Fitting a nanobody to a plant FHA domain

This site posed a problem of mixed chemistry. Its strands and loops set greasy side chains among polar and charged ones, so a binder had to cover the former without stranding the latter. The target was an FHA domain-containing protein from the BOP clade of grasses, and the binder was a nanobody, numbered here sequentially along its chain. All structures and binding effects below were inferred by computation, and none was observed.

Target sequence: HGHPHTMLCGMVMCQYSQIGLEPLYVHRMSHYLFGRERRIADIPTDHPSCSKQHAVLQYRLVEKEQPDGMMSKQVRPYLMDLGSTNGTFINEDRIESHRYYELFERDNIKFGNSSREYVLLHENSTD

Starting nanobody: QVQLQESGGGLVQAGGSLRLSCAVSGSVSSIVNLDWYRQAPGKQRELVASLVGLVIPVYADSVKGRFTITRDNAKNTVYLQMNSLKPEDTAVYYCHAAARSSLVRGALEDYWGQGTQVTVSS

Computed backbone of the complex, before any changes:
């Protein structure tokens, strides 16, 4: 069963640290849970203003219309706030809970009142 | 591949209840999310309830406290119990699954049922 080459999403999340931006290599799993509760979160947010189960990142295979009108399949990352108390923010805008938002390269993500920033980049863009 | 078939829709008076069922077949072990969406005439399809990662129940604010999503693993069936129905709940309800792709490792594919009509009369 032949598989045409499908573009893989090579996005990584980076977070600010004392020594600069550090990548969170999202090991190409299909979904990642952000939250304060380390026992269940895939990516601990480590801030008391964040909910225990705060948001989920999922990679979805979607069809996109190309400029010539033809459809192509692409892997795209989506973020959903799980009804968090203090919100999830994409580029400083609070997103609606319980709705998936497509993420784009260089989107800045913050959870709750934490100053920790997560930036979505391609793997080749992380130096 | 995942196949989804909804049932249980119909006409009901405001304040009443309905239980929707979605039979799930195919590559069931690949499923990560099982969800209910709805689409009212002239509106965008919206998430109603979700089992995120098959364990975290999530509800739209408009249905919280009135609707309950549950799953019967033995029957490969997901349910939406809808209580205290309102005319604004009138919509086509779609069962949805996000499942691991066999084509692209690390990606989820979306699968949709055909939908079942729910009409709530005043």
């Amino acid at each position: 069963h032949g598989h045409p080459h499908t573009m893989l999403c090579g996005m990584v999340m980076c977070q600010y640290s004392q020594i600069g931006l550090e990548p969170l290599y999202v090991h190409r799993m299909s979904h990642y849970l952000f939250g304060r509760e380390r026992r269940i979160a895939d990516i601990p947010t480590d801030h008391p203003s964040c909910s225990k189960q705060h948001a989920v990142l999922q990679y979805r295979l979607v069809e996109k219309e190309q400029p010539d009108g033809m459809m192509s399949k692409q892997v795209r990352p989506y973020l959903m706030d799980l009804g968090s108390t203090n919100g999830t923010f994409i580029n400083e805008d609070r997103i609606e809970s319980h709705r998936y938002y497509e993420l784009f390269e260089r989107d800045n993500i913050k959870f709750g009142n934490s100053s920790r920033e997560y930036v979505l980049l391609h793997e080749n863009s992380t130096d | 591949q995942v196949q989804l078939q909804e049932s249980g829709g119909g006409l009901v008076q405001a304040g009443g209840s309905l239980r929707l069922s979605c039979a799930v077949s195919g590559s069931v072990s690949s499923i990560v999310n099982l969800d209910w969406y709805r689409q009212a005439p002239g509106k965008q399809r919206e998430l109603v309830a979700s089992l995120v990662g098959l364990v975290i129940p999530v509800y739209a604010d408009s249905v919280k406290g009135r609707f309950t999503i549950t799953r019967d693993n033995a029957k490969n069936t997901v349910y939406l119990q809808m209580n205290s129905l309102k005319p604004e709940d009138t919509a086509v309800y779609y069962c949805h699954a996000a499942a691991r792709s066999s084509l692209v490792r690390g990606a989820l594919e979306d699968y949709w049922g055909q939908g079942t009509q729910v009409t709530v009369s005043s």

In the starting model, CDR3 ran alongside a target strand, CDR2 covered a largely hydrophobic patch, and CDR1 supplied hydrogen bonding. Each design was built on, and compared with, the best so far, the incumbent.

1. Ser101Tyr+Leu108Trp changed CDR3. Ser101 had grazed target Leu61, while Leu108 lay against target Ser30, Gln58 and Arg60 and paired its backbone with target Tyr59 and Leu61. The pair lowered predicted affinity sharply, leaving no reliable pose. An indole may have crowded the backbone pairing, though the tyrosine could also have been responsible.

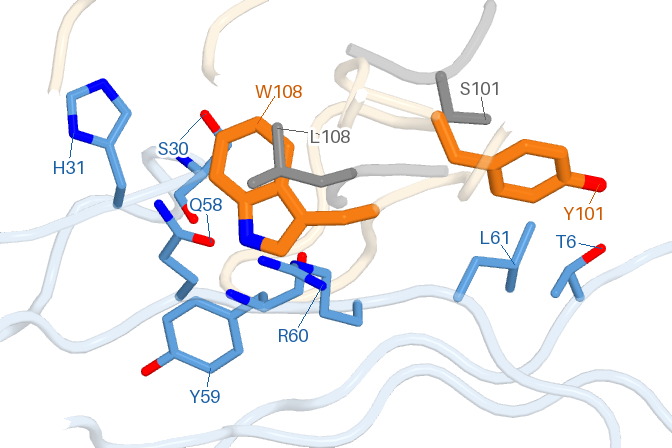
Leu108Trp+Ser101Tyr laid onto the incumbent's pose near target Ser30, Gln58 and Leu61, with old side chains gray, new ones orange and target residues blue. Each close-up shows one of several predicted models, with close polar atoms joined by dashes; a bond that most other predictions lack is treated as absent in the text.

2. Leu103Tyr+Leu108Tyr altered the same strand-pairing leucine and a CDR3 leucine that had no lasting contact. Under these mutations, modelled binding was far worse. No dependable complex emerged, perhaps because a rigid ring fitted poorly in place of Leu108.

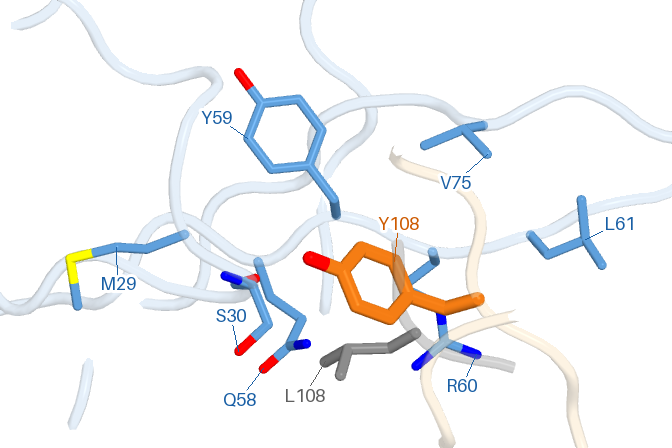
Leu108Tyr near target Ser30, Gln58, Tyr59 and Arg60.

3. Gly106Ala+Leu108Val shortened the strand-pairing side chain and added a methyl to Gly106, which had brushed target Met29, Ser30 and Tyr59. The prediction was that binding would be severely compromised. The binder could not be placed with confidence. Valine may have lacked leucine's reach, but its effect was not separated from the alanine's.

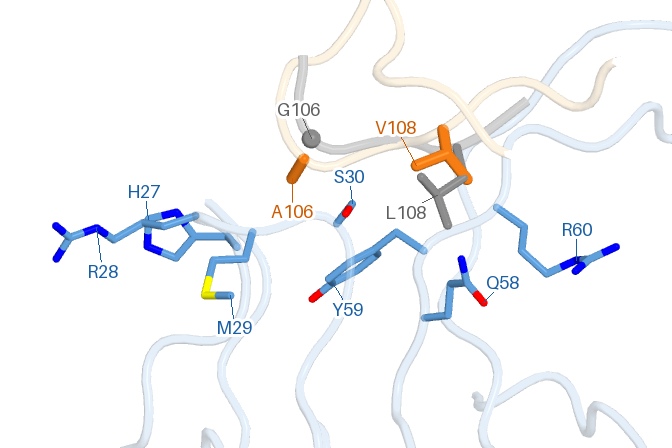
Leu108Val+Gly106Ala near target Met29, Ser30, Gln58 and Tyr59.

4. Gly106Gln+Leu108Met put longer, flexible side chains at those two positions, both near target Ser30 and Tyr59. With them, the modelled association seemed to deteriorate greatly, and the pose became uncertain. Methionine is usually a mild substitute for leucine, so either the fit was exacting or glutamine was unwelcome.

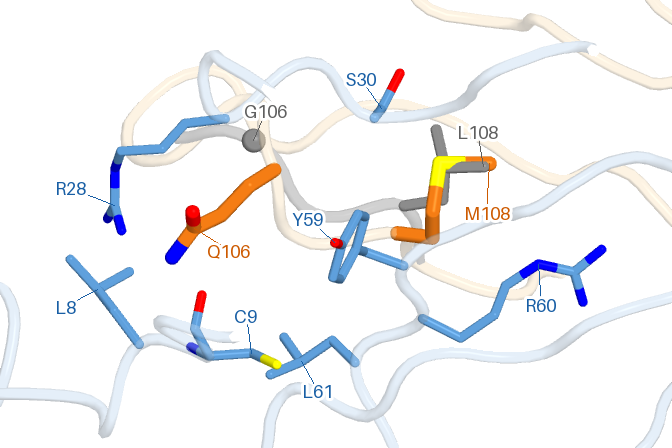
Leu108Met+Gly106Gln laid onto the incumbent's pose near target Arg28, Ser30 and Tyr59.

5. Leu103Asn+Val104Ser made two CDR3 residues polar. Only Val104 had held steady contacts, against target Leu61 and Val75. Computed binding was much weaker, without a trustworthy pose. Serine would be poor cover for that greasy patch, although the asparagine may have contributed.

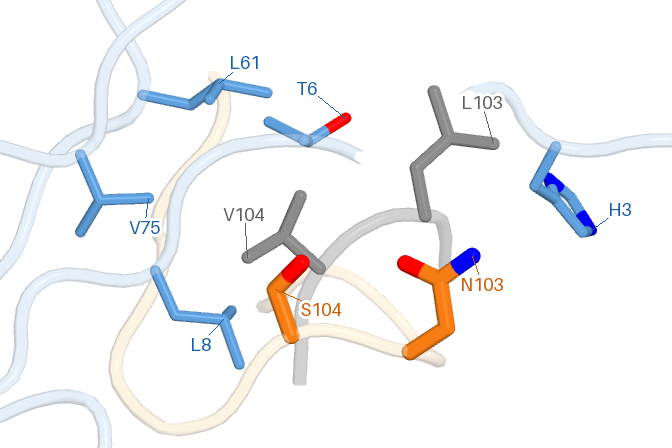
Val104Ser+Leu103Asn laid onto the incumbent's pose near target Leu8, Leu61 and Val75.

6. Leu103Met+Leu108Val combined a conservative change at the noncontacting leucine with valine at the strand-pairing one. The predicted effect was far weaker binding, again with no settled pose. Valine had now fared badly with two different partners, which cast suspicion on the loss of Leu108.

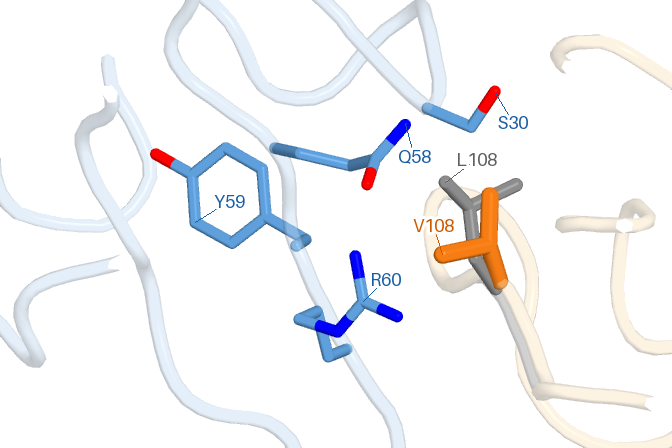
Leu108Val near target Ser30, Gln58, Tyr59 and Arg60.

7. Asn33Asp changed the CDR1 amide that hydrogen-bonded to target Gln58 and Tyr100. This alone cut predicted affinity steeply and left the docking unresolved. Aspartate has nearly the same shape, so the probable cause was the missing hydrogen-bond donor or the cost of burying a charge.

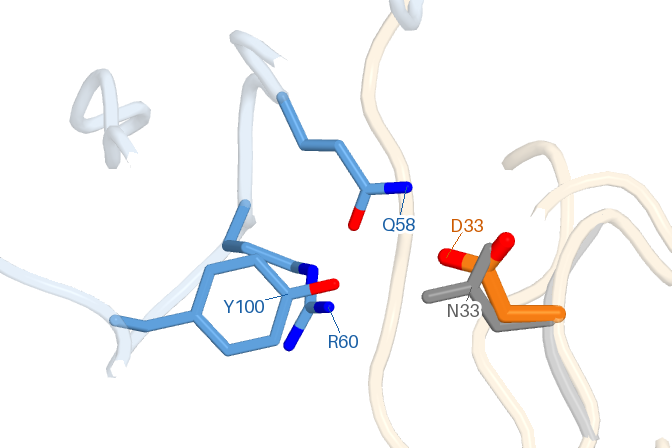
Asn33Asp laid onto the incumbent's pose near target Gln58, Arg60 and Tyr100.

8. Asn33Asp+Gly106Arg joined that mutation to an arginine where glycine had skimmed the target's Met29 loop. Under the pair, computed binding was much worse, with no credible pose. The aspartate sufficed to explain this, so little was learned about the arginine.

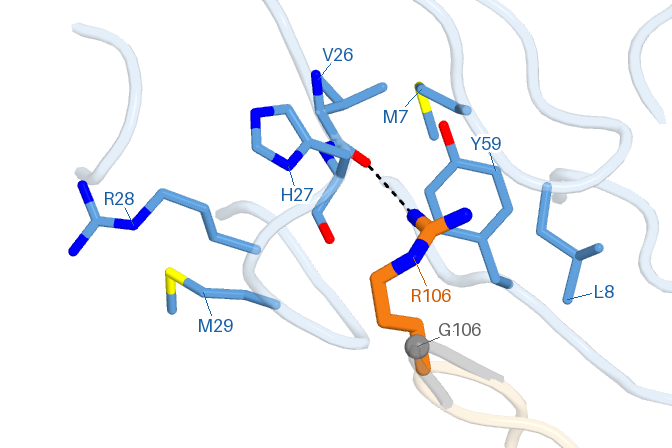
Gly106Arg near target His27, Arg28, Met29 and Tyr59.

9. Val58Leu lengthened a CDR2 side chain that rested against target His98. Binding, the model suggested, would be badly compromised. No firm pose remained. Hydrophobicity was preserved, so this position probably depended on valine's compact, beta-branched shape.

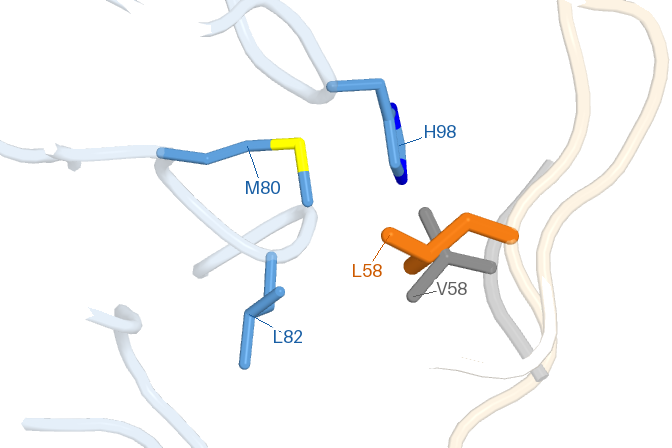
Val58Leu near target Met80, Leu82 and His98.

10. Gly106Ser placed a small polar side chain at the light contact with target Met29, Ser30 and Tyr59. The predicted association deteriorated markedly, and the pose lost its definition. Serine may have cost the loop some freedom while offering little packing in return, but the contacts did not settle this.

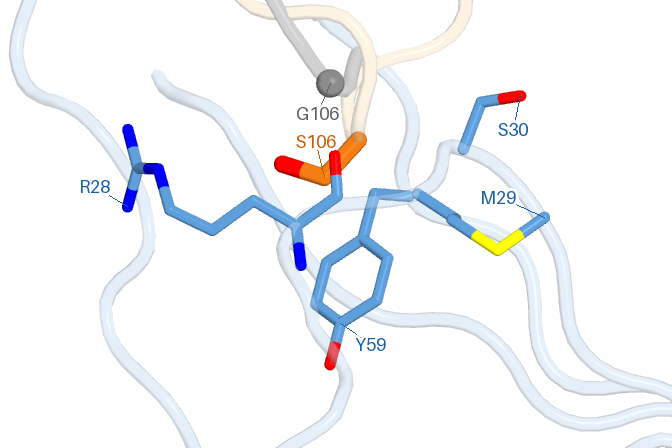
Gly106Ser laid onto the incumbent's pose near target Arg28, Met29, Ser30 and Tyr59.

11. Ser102Tyr+Glu109Arg changed a CDR3 serine with no stable contact and reversed the charge of a glutamate lying against target Leu61. Computed binding was essentially unaltered, and the incumbent stayed. Tyr102 found no partner, while Arg109 kept the Leu61 contact but approached the like charge of target Lys73. Binder Val52 and Ile56 gained target Leu82, and binder Val104 lost target Val75, so gains and losses may have cancelled.

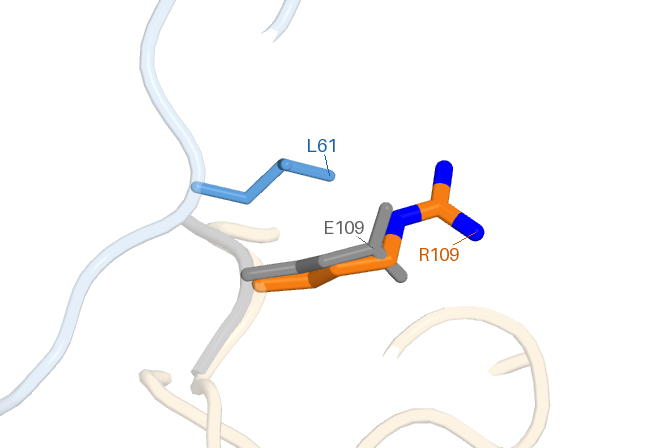
Glu109Arg beside target Leu61.

12. His96Lys replaced a residue at the base of CDR3 that had only glanced off target Arg60. The expected effect was much weaker binding, and no convincing pose was found. Lysine may have been repelled by the arginine, or the histidine may have supported the loop.

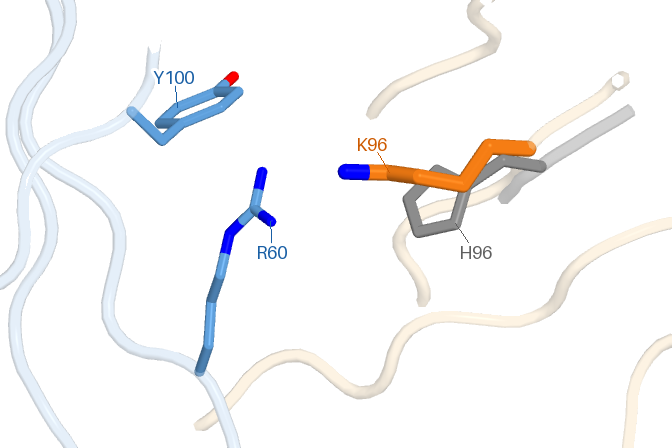
His96Lys near target Arg60 and Tyr100.

13. Ser102Glu put an acid at the CDR3 position where serine had stayed clear of the target. It raised predicted affinity, and this design became the incumbent. Glu102 made no steady contact either. Binder Val52 and Ile56 picked up target Leu82, while binder Tyr59 lost its backbone hydrogen bond to target His98. Design 11 had gained the same Leu82 packing without benefit, so the contacts left the improvement unexplained.

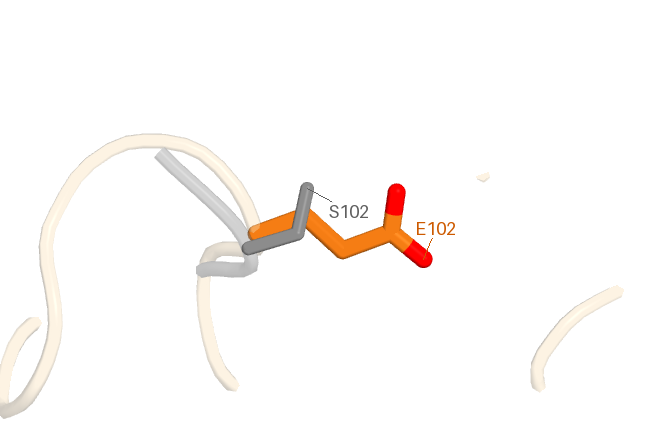
Ser102Glu, with no target residue close enough to be drawn.

14. Ser101Lys+Gly106Asp introduced opposite charges at two marginal contacts, by target Leu61 and the target's Met29 loop respectively. Under them, predicted binding was far worse, and the pose was indeterminate. Either charge might have been costly to bury beside nonpolar side chains.

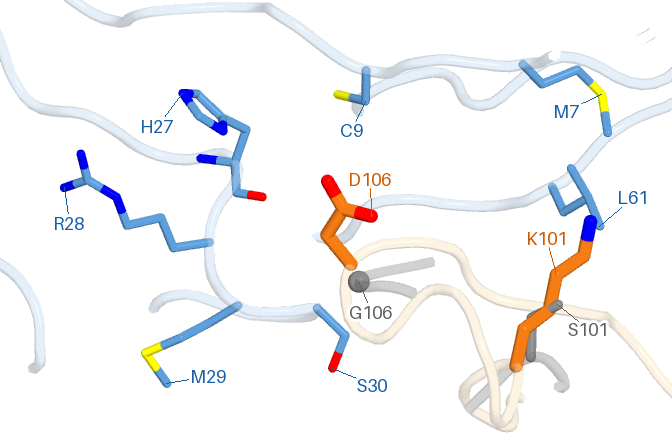
Gly106Asp+Ser101Lys laid onto the incumbent's pose near target Arg28, Met29 and Leu61.

15. Val104Ala+Leu108Lys trimmed the valine covering target Leu61 and Val75 and charged the strand-pairing position next to target Arg60. By prediction, binding would be heavily compromised. The binder had no assured placement. Lost hydrophobic cover and charge repulsion were both plausible causes.

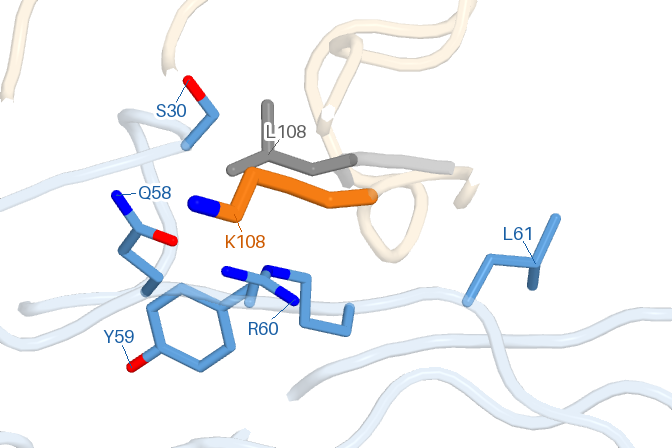
Leu108Lys laid onto the incumbent's pose near target Ser30, Gln58 and Arg60.

16. Gly53Arg+Gly106Tyr enlarged two glycines, one in CDR2 with no persistent contact and one lightly touching target Met29, Ser30 and Tyr59. The modelled association seemed to improve, and both were carried forward alongside Glu102. Arg53 lay against target His31 and Leu33 and formed a salt bridge with target Asp42. Tyr106 settled against target Arg28 and Met29, while binder Leu108 lost its packing with target Arg60. Both mutations added interface, so neither could take sole credit. A broad ring may have repaid the loss of glycine where serine could not.

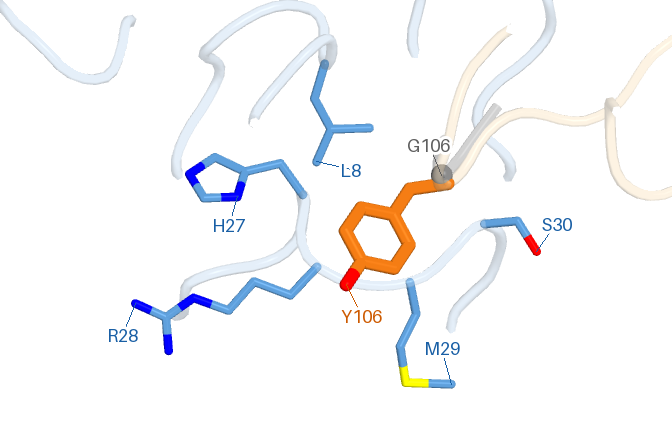
Gly106Tyr near target His27, Arg28, Met29 and Ser30.

17. Val32Ile+Ser101Asp extended the CDR1 residue resting on target His31 and charged the serine at the edge of target Leu61. Computed binding was far weaker, and the incumbent stood. Ile32 kept its contact and Asp101 pressed against Leu61, but binder Val104 came away from target Leu61 and Val75, and binder Tyr106 from target Arg28. The aspartate may have displaced the loop, although it was not tried alone.

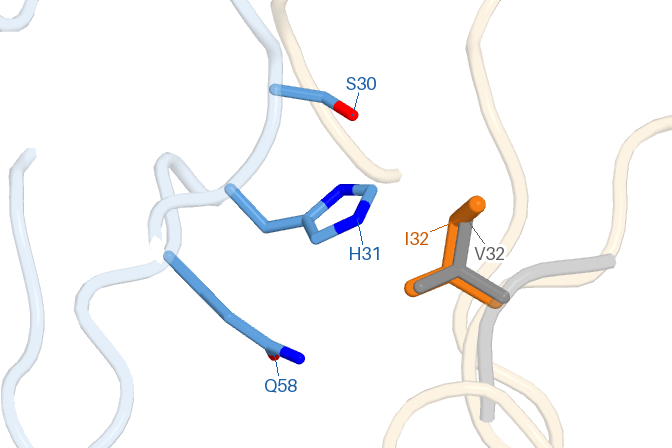
Val32Ile near target Ser30, His31 and Gln58.

18. Arg100Glu+Asp110Glu reversed a CDR3 charge that had skirted target Ser30 and His31, and lengthened the acid salt-bridged to target Arg60. The predicted effect was stronger binding, and this design took over. Glu100 hydrogen-bonded to Ser30, and Glu110 kept the salt bridge while also lying against Arg60. Binder Arg53 gained a hydrogen bond to His31, and binder Leu47 lost target Met80. Longer reach and better charge matching near the target's arginines could each have helped.

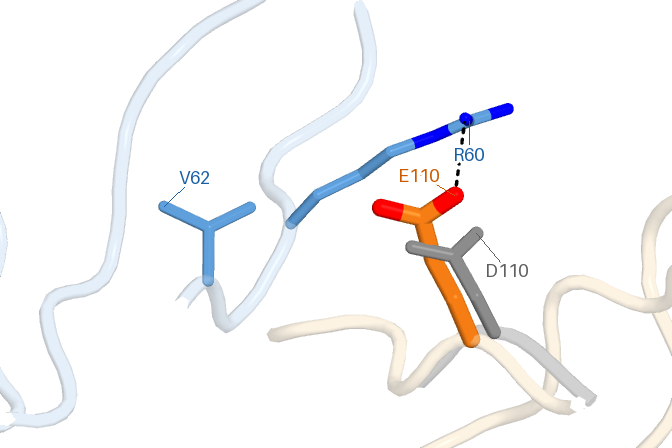
Asp110Glu near target Arg60 and Val62.

The best design overall carried Gly53Arg+Arg100Glu+Ser102Glu+Gly106Tyr+Asp110Glu. It had a confidently modelled interface and was predicted to bind far better than the start.

Final nanobody: QVQLQESGGGLVQAGGSLRLSCAVSGSVSSIVNLDWYRQAPGKQRELVASLVRLVIPVYADSVKGRFTITRDNAKNTVYLQMNSLKPEDTAVYYCHAAAESELVRYALEEYWGQGTQVTVSS

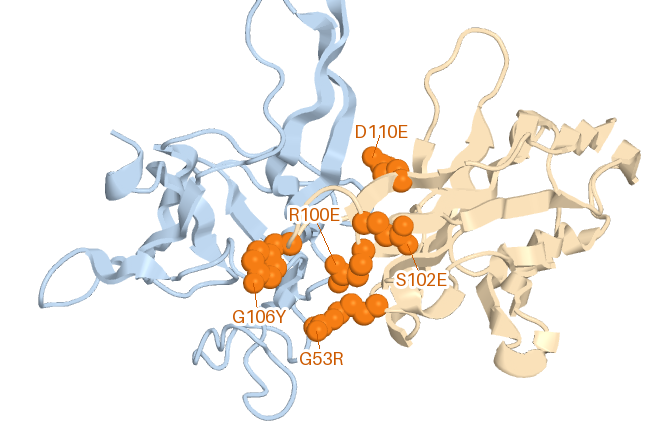
The final complex, with the target pale blue, the binder pale orange and side chains that differ from the start as orange spheres.

For this target, the predictions favor keeping binder Leu108 and its backbone pairing with target Tyr59 and Leu61, and Val104 over target Leu61 and Val75, although neither was mutated alone. They favor an amide at binder position 33 for target Gln58 and Tyr100, and compact aliphatic residues at binder positions 52, 56 and 58 around target Leu82. Around that core, gains came in pairs: binder Arg53 reaching target Asp42 with Tyr106 against target Arg28 and Met29, and binder Glu100 at target Ser30 with Glu110 at target Arg60. Glu102 helped without a direct contact. The predictions argue against Asn33Asp, Val58Leu, His96Lys and Gly106Ser, each damaging alone, and more tentatively against replacing Leu108, shrinking Val104 or putting a charge at binder position 101.